Mutating a nanobody against a Nocardia nuclear transport factor 2 family protein

The starting design was a nanobody lying across a loop, a helical face and neighbouring strands of a nuclear transport factor 2 family protein from Nocardia. All structures and outcomes here are model predictions, untested by experiment. Residues are numbered sequentially along each chain, not by an antibody scheme.

Target (possibly one domain of the protein): MGATRTRELFQQHLEYWKVGDLDGLMKDFHPDAFMISGTGVIKGLDNIRDFYAYVFEKVLPADVRAGLVFDKQQYEGDAVFSEWSGPGIVYAADTMVVRDNLKWCETFAAVYATGA

Starting nanobody: EVQLVESGGGLVQPGGSLRLSCAASGFLFRFGAIAWFRQAPGKEREFVAESKINQPPNYGASVVGRFTMSRDDSKNTVYLQMNSLRAEDTAVYYCAAALPGFGPGDYDYWGQGTLVTVSS

Computed backbone of the complex, before any changes:
């Protein structure tokens, strides 16, 4: 379990994320999964799926996702911290925590390039 | 297209109560933070209260203990119950929303405002 499974899950997550494969992305989420950001906590697989669908359509469309760079990951047991950037994104960071060999908790925050 | 609509403003006496409503689009309601701000003439806009998804509401210091937020999921509506109203609560009240995944605290969606007047 530990770091090997965490690395497998997160690398698959990034691949599905980049191509916008929503079914693939949702495949290995824990049934009790939740996501945390500055606007609160998204709970439940249907809510997580609908949130990612919105992100793929309105926030990070395919041309933006193609330019994303995931160049730093740090692993500790069941947790991974990832830093990334891309077109219109100055800096973003996610944490993913694995439970029961599934993606259980994700936190995220981003700084977007605005103005100038 | 319309994303947030406030209602429920009016004239009320000091010590009275009033409930404001903010009807939101389904997506803003489900995933966004929804907040109330107010602005009195000649003053800067003031944070009043914020409802984050699956979190307790936050309140501005001037209203804590007197104002309460609640939600009605069937109507995609957030309420602000205002009790023990004072003259300094007189303002236009605005509903605002922020989407997840963007910078925290930046409200990108705003209603047109509803006037609350507290006067004897």
């Amino acid at each position: 379990m530990g770091a090997t499974r965490t690395r497998e899950l997160f690398q698959q997550h990034l691949e599905y994320w980049k191509v916008g494969d929503l079914d693939g992305l949702m495949k290995d989420f824990h049934p009790d999964a939740f996501m945390i950001s500055g606007t609160g906590v998204i709970k439940g697989l249907d809510n997580i799926r609908d949130f990612y669908a919105y992100v793929f359509e309105k926030v990070l469309p395919a041309d933006v996702r193609a330019g994303l760079v995931f160049d730093k990951q740090q692993y500790e047991g069941d947790a991974v911290f990832s830093e990334w950037s891309g077109p219109g994104i100055v800096y973003a960071a996610d944490t993913m925590v694995v439970r029961d060999n599934l993606k259980w908790c994700e936190t995220f925050a981003a700084v977007y390039a605005t103005g100038a | 297209e319309v994303q947030l609509v406030e209602s429920g403003g009016g004239l009320v006496q000091p010590g009275g109560s009033l409930r404001l409503s903010c009807a939101a689009s389904g997506f803003l309601f489900r995933f966004g933070a929804i907040a109330w701000f107010r602005q009195a003439p000649g003053k800067e806009r003031e944070f009043v209260a914020e409802s984050k998804i699956n979190q307790p509401p936050n309140y501005g210091a001037s209203v804590v203990g007197r104002f309460t937020m609640s939600r009605d999921d069937s109507k995609n509506t957030v309420y602000l119950q205002m009790n023990s109203l004072r003259a300094e609560d007189t303002a236009v009240y605005y509903c605002a929303a922020a989407l997840p995944g963007f910078g925290p605290g930046d409200y990108d969606y705003w209603g047109q405002g509803t006037l609350v007047t507290v006067s004897s």

In CDR1, Arg30 formed a salt bridge with target Asp50, and Phe31 lay against target Ile42, Asn47, Asp50 and Phe51. CDR2 hydrogen-bonded along the target backbone at Gly38, Thr39 and Val41. CDR3 reached the target's aromatic residues, with Leu99 on Tyr54, Pro100 on Phe51 and Phe108, and Phe102 on Tyr112. Each trial was compared with the working design, the best one up to that point.

Trial 1. The predicted binding outcome for Q55E in CDR2 was a loss. Glutamine and glutamate both only grazed target Gly40 and Val41, while binder Pro100 lost contact with target Thr39. The added negative charge found no partner, but the contacts did not clearly explain the loss.

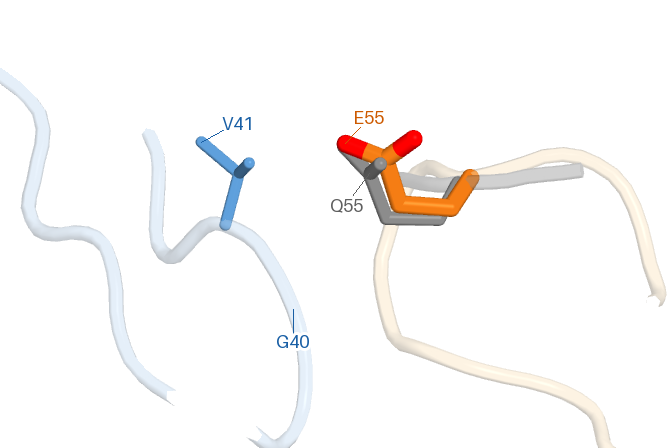
Q55E beside target Gly40 and Val41, with the old side chain gray, the new one orange and target residues blue. Only one of the repeated predictions is pictured each time, with dashes for its possible hydrogen bonds; only those that persist from model to model count as bonds in the text.

Trial 2. Set against the working design, the I53W variant was predicted to bind far worse. Tryptophan kept the backbone hydrogen bonds to target Thr39 and Val41 and reached further, to Ile42 and Asn47. However, the pose shifted and binder Phe31 lost its hydrogen bond to target Thr39, suggesting that the large ring crowded the site.

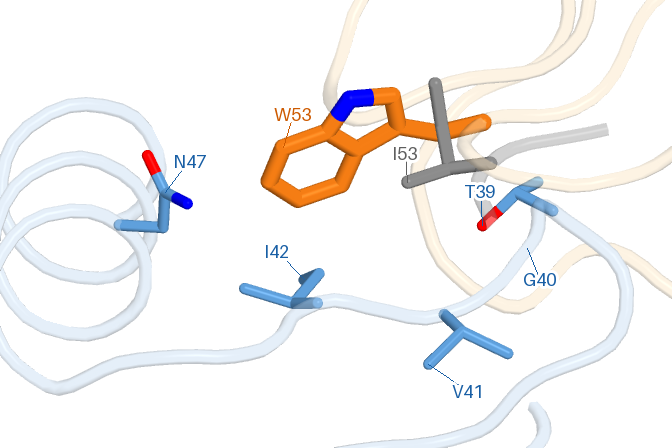
I53W with target Thr39, Gly40, Val41, Ile42 and Asn47.

Trial 3. No effect on affinity was expected from R30K with G103I. Lysine preserved arginine's salt bridge to target Asp50 and hydrogen bond to Asn47, so either long, positive side chain seemed to serve. In CDR3, Ile103 added packing against target Tyr112 without a net benefit.

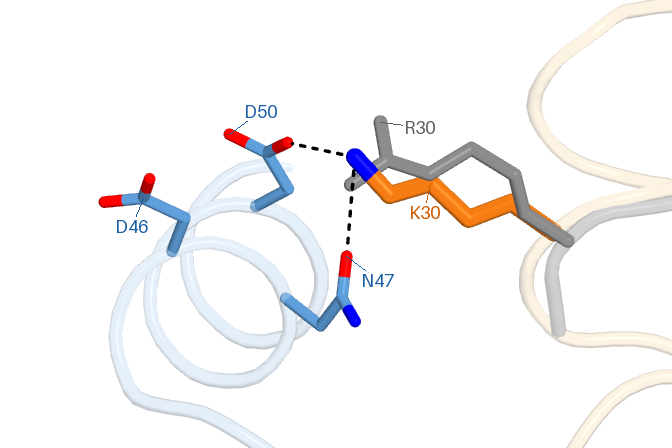
R30K with target Asp46, Asn47 and Asp50.

Trial 4. For A33R with G103T, the modelled binding outcome was a wash. Arg33 stayed on target Thr39 and gained a hydrogen bond to the Gly38 backbone, but binder Lys52 lost its own, so one donor apparently replaced another. Thr103 made no lasting contact.

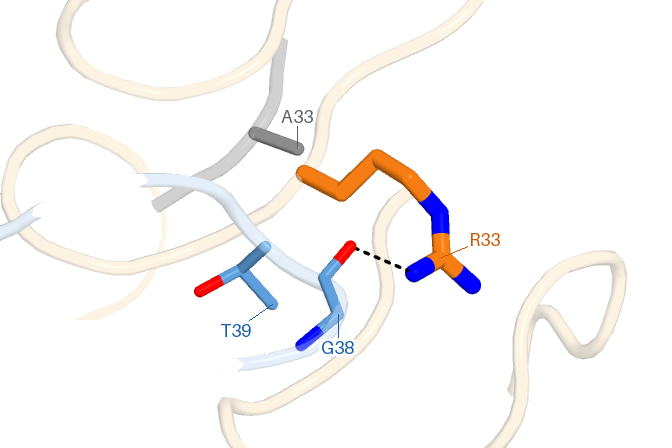
A33R with target Gly38 and Thr39.

Trial 5. The I53V, L99D variant showed superior predicted binding and became the working design. The smaller Val53 gave up packing on target Val41 but kept the backbone pairing. Asp99 rested on target Tyr54 as leucine had and added a hydrogen bond, plausibly because a carboxylate suits the tyrosine hydroxyl. Neither mutation was tried alone, so the credit could not be assigned.

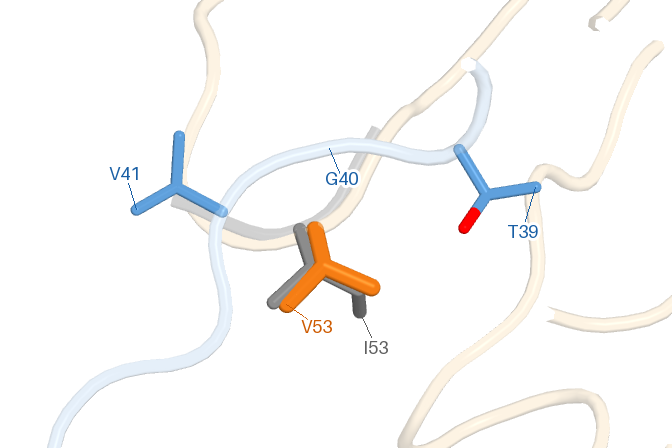
I53V with target Thr39, Gly40 and Val41.

Trial 6. G101V was expected to leave affinity unchanged. Glycine had only brushed target Phe51 and Phe108, whereas valine settled against Phe51, Val59 and Tyr112. This hydrophobic patch evidently had room for a side chain, although filling it brought no advantage.

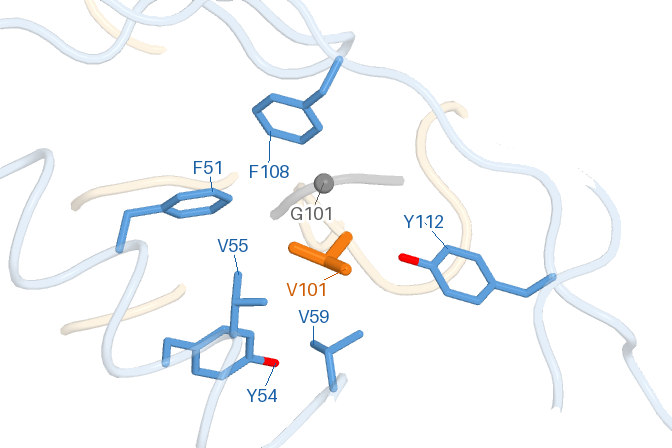
G101V among target Phe51, Tyr54, Val55, Val59, Phe108 and Tyr112.

Trial 7. Together, F27Q and N54S produced a predicted loss in binding. Gln27 still lay on target Tyr54, and in CDR2 Ser54 kept asparagine's hydrogen bond to the target Val41 backbone. Giving up ring-to-ring contact at binder position 27 may have mattered, but the two mutations were not separated.

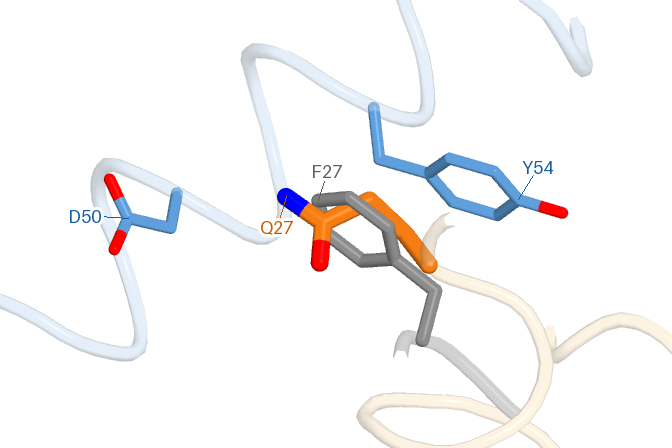
F27Q with target Asp50 and Tyr54.

Trial 8. In the model, binding of the F102Y variant was indistinguishable from that of the working design. Both rings rested on target Tyr112, so the added hydroxyl appeared to be tolerated. Binder Pro100 also picked up target Phe108, and binder Gly101 a hydrogen bond to target Ser37.

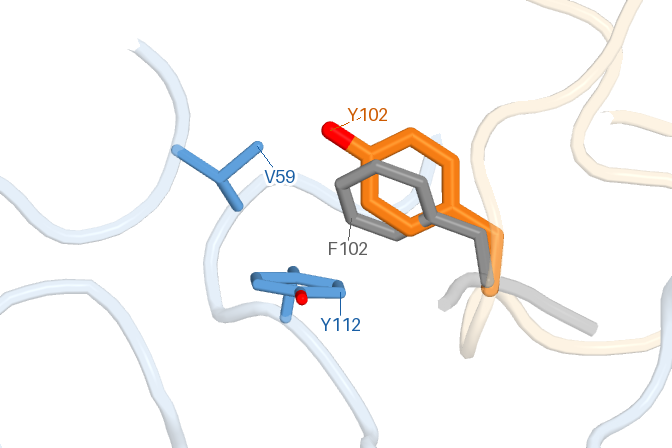
F102Y with target Val59 and Tyr112.

Trial 9. The predicted effect of F102N on affinity was detrimental. Asparagine still touched target Tyr112, and binder Gly101 gained hydrogen bonds to target Ser37 and Thr39. With the rest of CDR3 unchanged, a small polar amide probably covered the target tyrosine less well than a ring did.

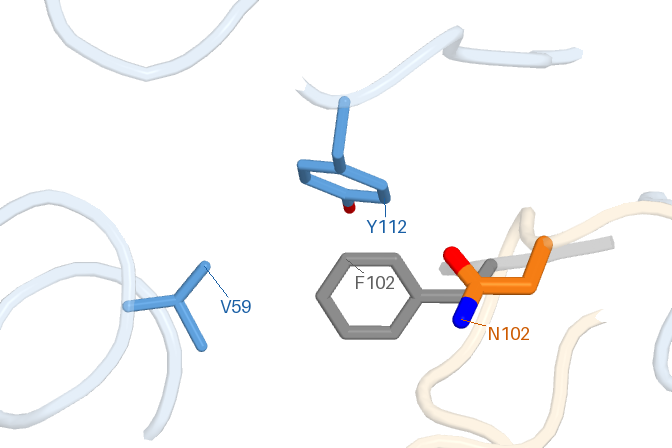
F102N with target Val59 and Tyr112.

Trial 10. The computed binding outcome for V53A was a loss. Alanine retained the backbone pairing and touched target Gly40, but CDR1 contacts changed: Phe27 left target Tyr54, and Phe31 lost its hydrogen bond to target Thr39. Taken with the tryptophan result, this suggested that position 53 needed a medium-sized side chain.

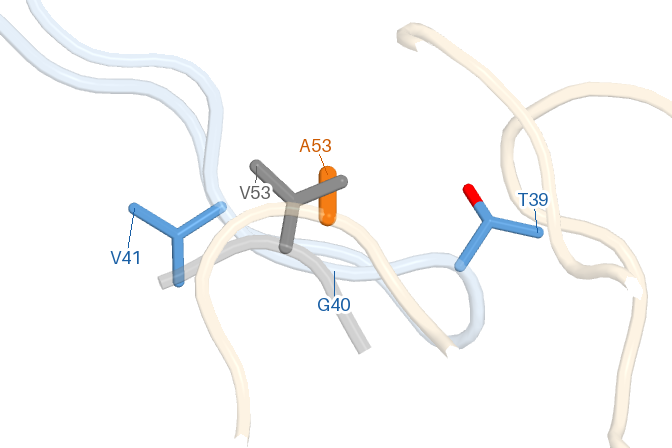
V53A with target Thr39, Gly40 and Val41.

Trial 11. A variant carrying K52N, N54E and P100K was predicted to be an inferior binder. Asn52 and Glu54 lost the hydrogen bonds their predecessors had made to the target backbone at Gly38 and Val41, respectively; glutamate has no side-chain donor to offer. Lys100 lay on target Tyr112, leaving proline's place on Phe51 and Tyr54. Any of these changes could have contributed.

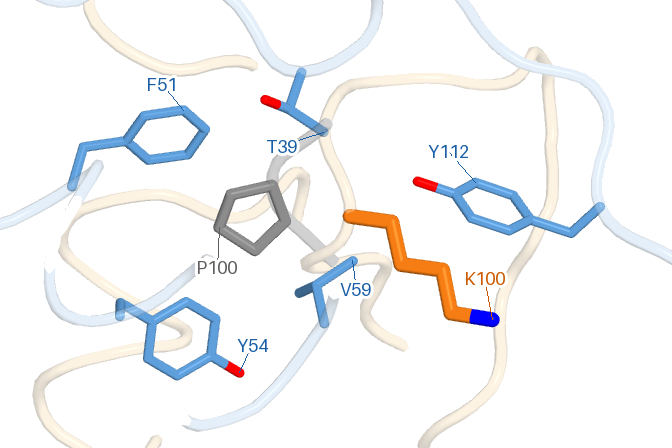
P100K with target Thr39, Phe51, Tyr54, Val59 and Tyr112.

Trial 12. No change in affinity was expected for F31L, G101T and F102Y combined. Leu31 reproduced phenylalanine's contacts with target Ile42, Asn47, Asp50 and Phe51, implying that this site did not require a ring. Thr101 packed against target Phe51 and Val59, while Tyr102 moved from target Tyr112 to Thr39.

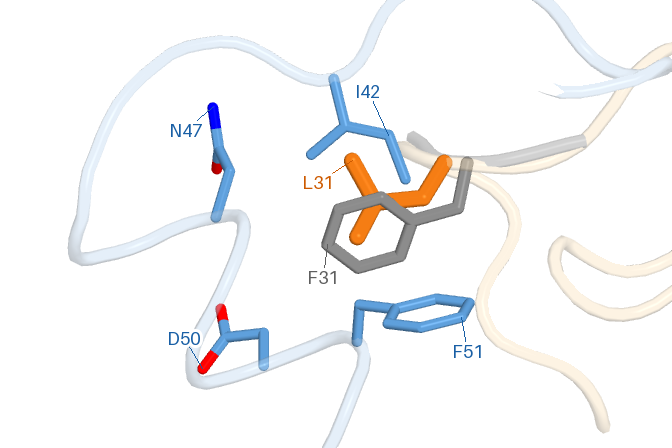
F31L with target Ile42, Asn47, Asp50 and Phe51.

Trial 13. The modelled binding outcome for F31G, G32S and A33T was a loss. Gly31 kept the backbone hydrogen bond to target Thr39 but gave up all of phenylalanine's packing, while Ser32 and Thr33 changed little beside Thr39. Binder Leu28 moved onto the target helix. The emptied site was the likeliest cause, though it was not isolated.

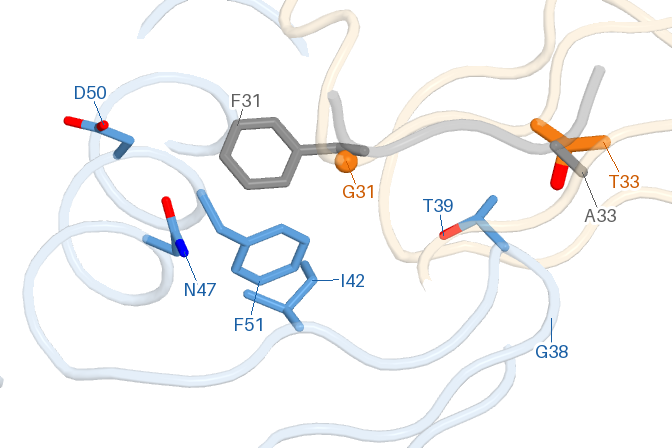
F31G and A33T with target Gly38, Thr39, Ile42, Asn47, Asp50 and Phe51.

Trial 14. The P104I variant had superior predicted binding and was carried forward. Proline had rested on target Gly38, whereas isoleucine reached the strand residue Ala109. New backbone hydrogen bonds joined binder Phe102 to target Ala110 and binder Gly103 to target Gly38. Removing proline's constraint may have let CDR3 settle along the strand, even though Pro100 left target Phe51.

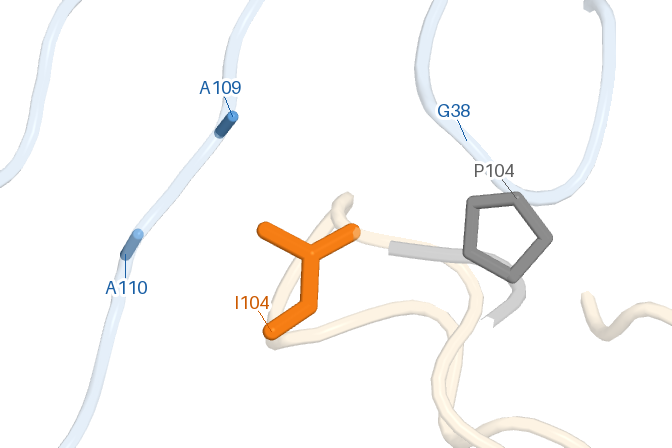
P104I with target Gly38, Ala109 and Ala110, the old binder laid onto the new pose.

Trial 15. F102G was expected to be detrimental to affinity. Phenylalanine's packing on target Val59 and Tyr112 disappeared, as did its backbone bond to Ala110. The pose shifted, and binder Asp99 and Gly103 lost their hydrogen bonds to the target. In this version of CDR3, the ring seemed to hold the loop in place.

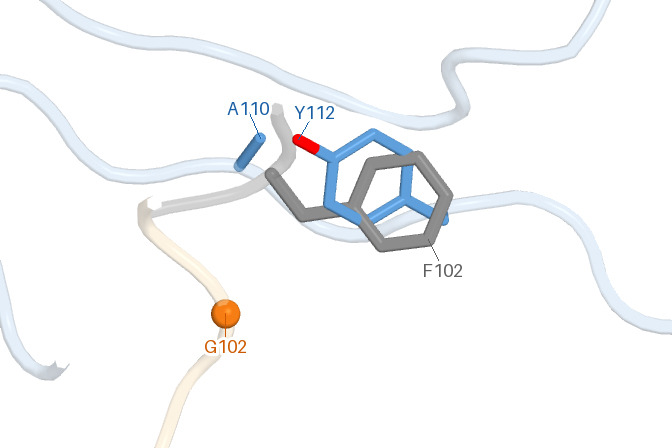
F102G with target Ala110 and Tyr112, the old binder laid onto the new pose.

Trial 16. For R30H with A98L, the predicted binding outcome was a loss. Histidine, shorter than arginine and mostly uncharged, kept neither the salt bridge to target Asp50 nor the hydrogen bond to Asn47. Leu98 gained packing on target Thr39, but binder Phe102 lost its bond to target Ala110. The missing charge pair was a plausible cause, though either mutation could have been responsible.

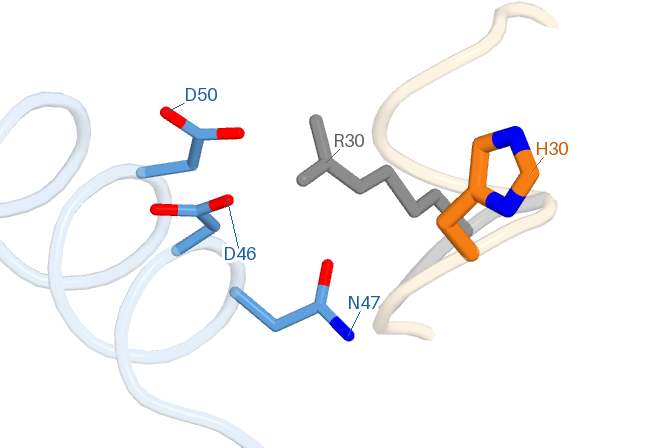
R30H with target Asp46, Asn47 and Asp50.

Trial 17. The V53F, D99L variant was computed to bind far worse than the working design. Phe53 kept the backbone pairing and extended to target Ile42, and the pose shifted, as it had with tryptophan. Leu99 lay on target Tyr112, without aspartate's hydrogen bond to Tyr54. Crowding at position 53 and the lost bond may both have counted.

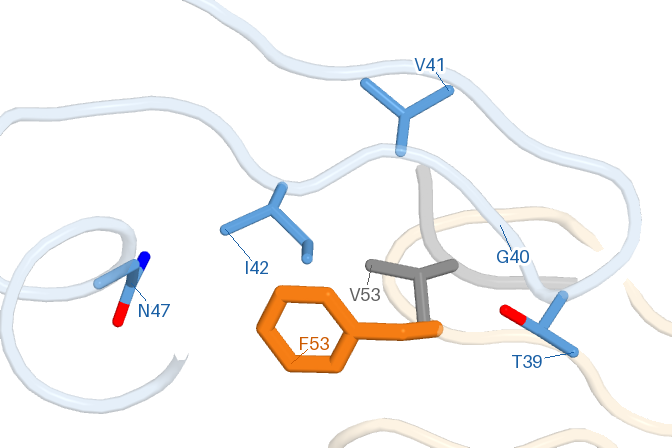
V53F with target Thr39, Gly40, Val41, Ile42 and Asn47.

Trial 18. The expected effect of F31W, G32M and I104V on affinity was detrimental. Trp31 reached target Tyr54 but lost Asn47, Met32 stayed as marginal to target Thr39 as glycine had been, and Val104 touched target Ala110 as well as Ala109. Added CDR1 bulk may have fitted poorly, but the contacts showed no clear cause.

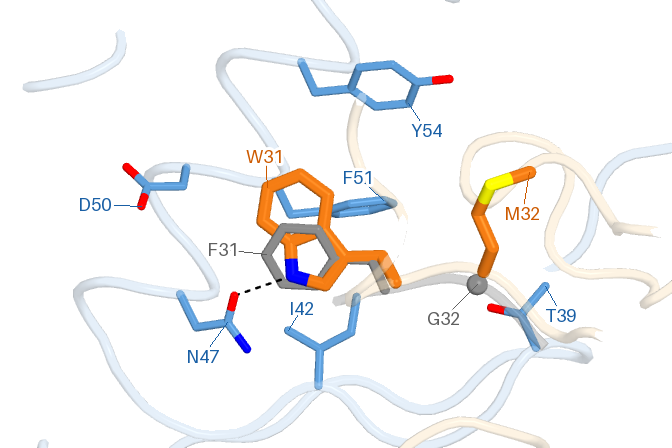
F31W and G32M with target Thr39, Ile42, Asn47, Asp50, Phe51 and Tyr54.

Trial 19. The predicted binding outcome for F31L, F102G and G103T was a gain, and the variant became the working design. Leu31 again preserved phenylalanine's contacts, and binder Leu28 settled on target Asp50 and Tyr54. Gly102 lost the ring's packing, but Thr103 traded glycine's bond to target Gly38 for packing on Val111 and a hydrogen bond to the Tyr112 backbone. Since F102G alone had been unfavorable, the mutations appeared interdependent, with glycine's flexibility perhaps letting threonine reach the strand.

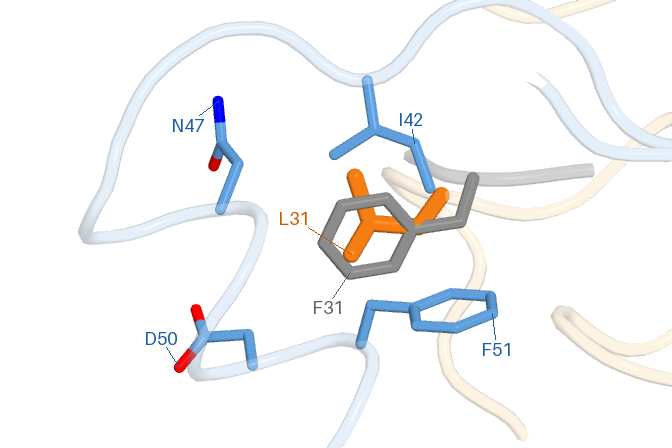
F31L with target Ile42, Asn47, Asp50 and Phe51.

The trial 19 design was the best overall. It carried F31L, I53V, L99D, F102G, G103T and P104I, had a confidently modelled interface, and was predicted to bind far better than the start.

Final nanobody: EVQLVESGGGLVQPGGSLRLSCAASGFLFRLGAIAWFRQAPGKEREFVAESKVNQPPNYGASVVGRFTMSRDDSKNTVYLQMNSLRAEDTAVYYCAAADPGGTIGDYDYWGQGTLVTVSS

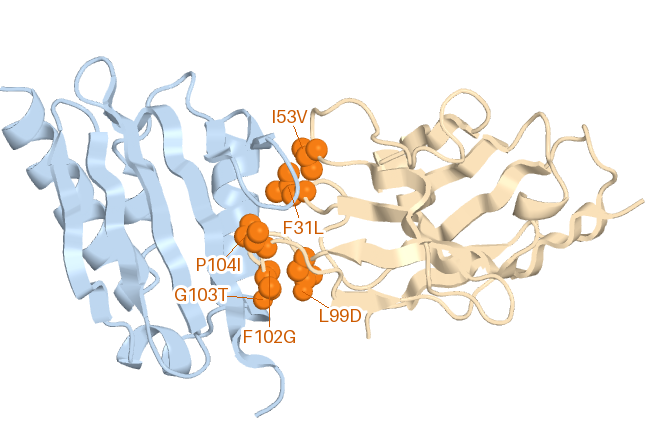
The final complex, with the target pale blue, the binder pale orange and side chains that differ from the start as orange spheres.

Against the target's helical face, the predictions favored a long, positive side chain at binder position 30 for Asp50 and Asn47, and leucine or phenylalanine at 31 for the site between Ile42 and Phe51. Target Tyr54 and Phe51 were well served by binder Asp99 and Pro100. Along the target backbone from Gly38 to Val41, the favored arrangement was a medium, branched side chain at binder position 53, flanked by hydrogen-bond donors at 52 and 54. The target strand from Ala109 to Tyr112 suited binder Ile104, together with either a ring at 102 or, in the best design, Gly102 and Thr103.

The predictions argued against aromatics or alanine at binder position 53, glutamate at 55, and removal of the ring at 102 without accompanying changes. Less certainly, because they came with other mutations, they disfavored histidine at 30 and glycine or tryptophan at 31. Extra packing alone, as at 101, brought no predicted gain, whereas every improvement came with new hydrogen bonds from CDR3.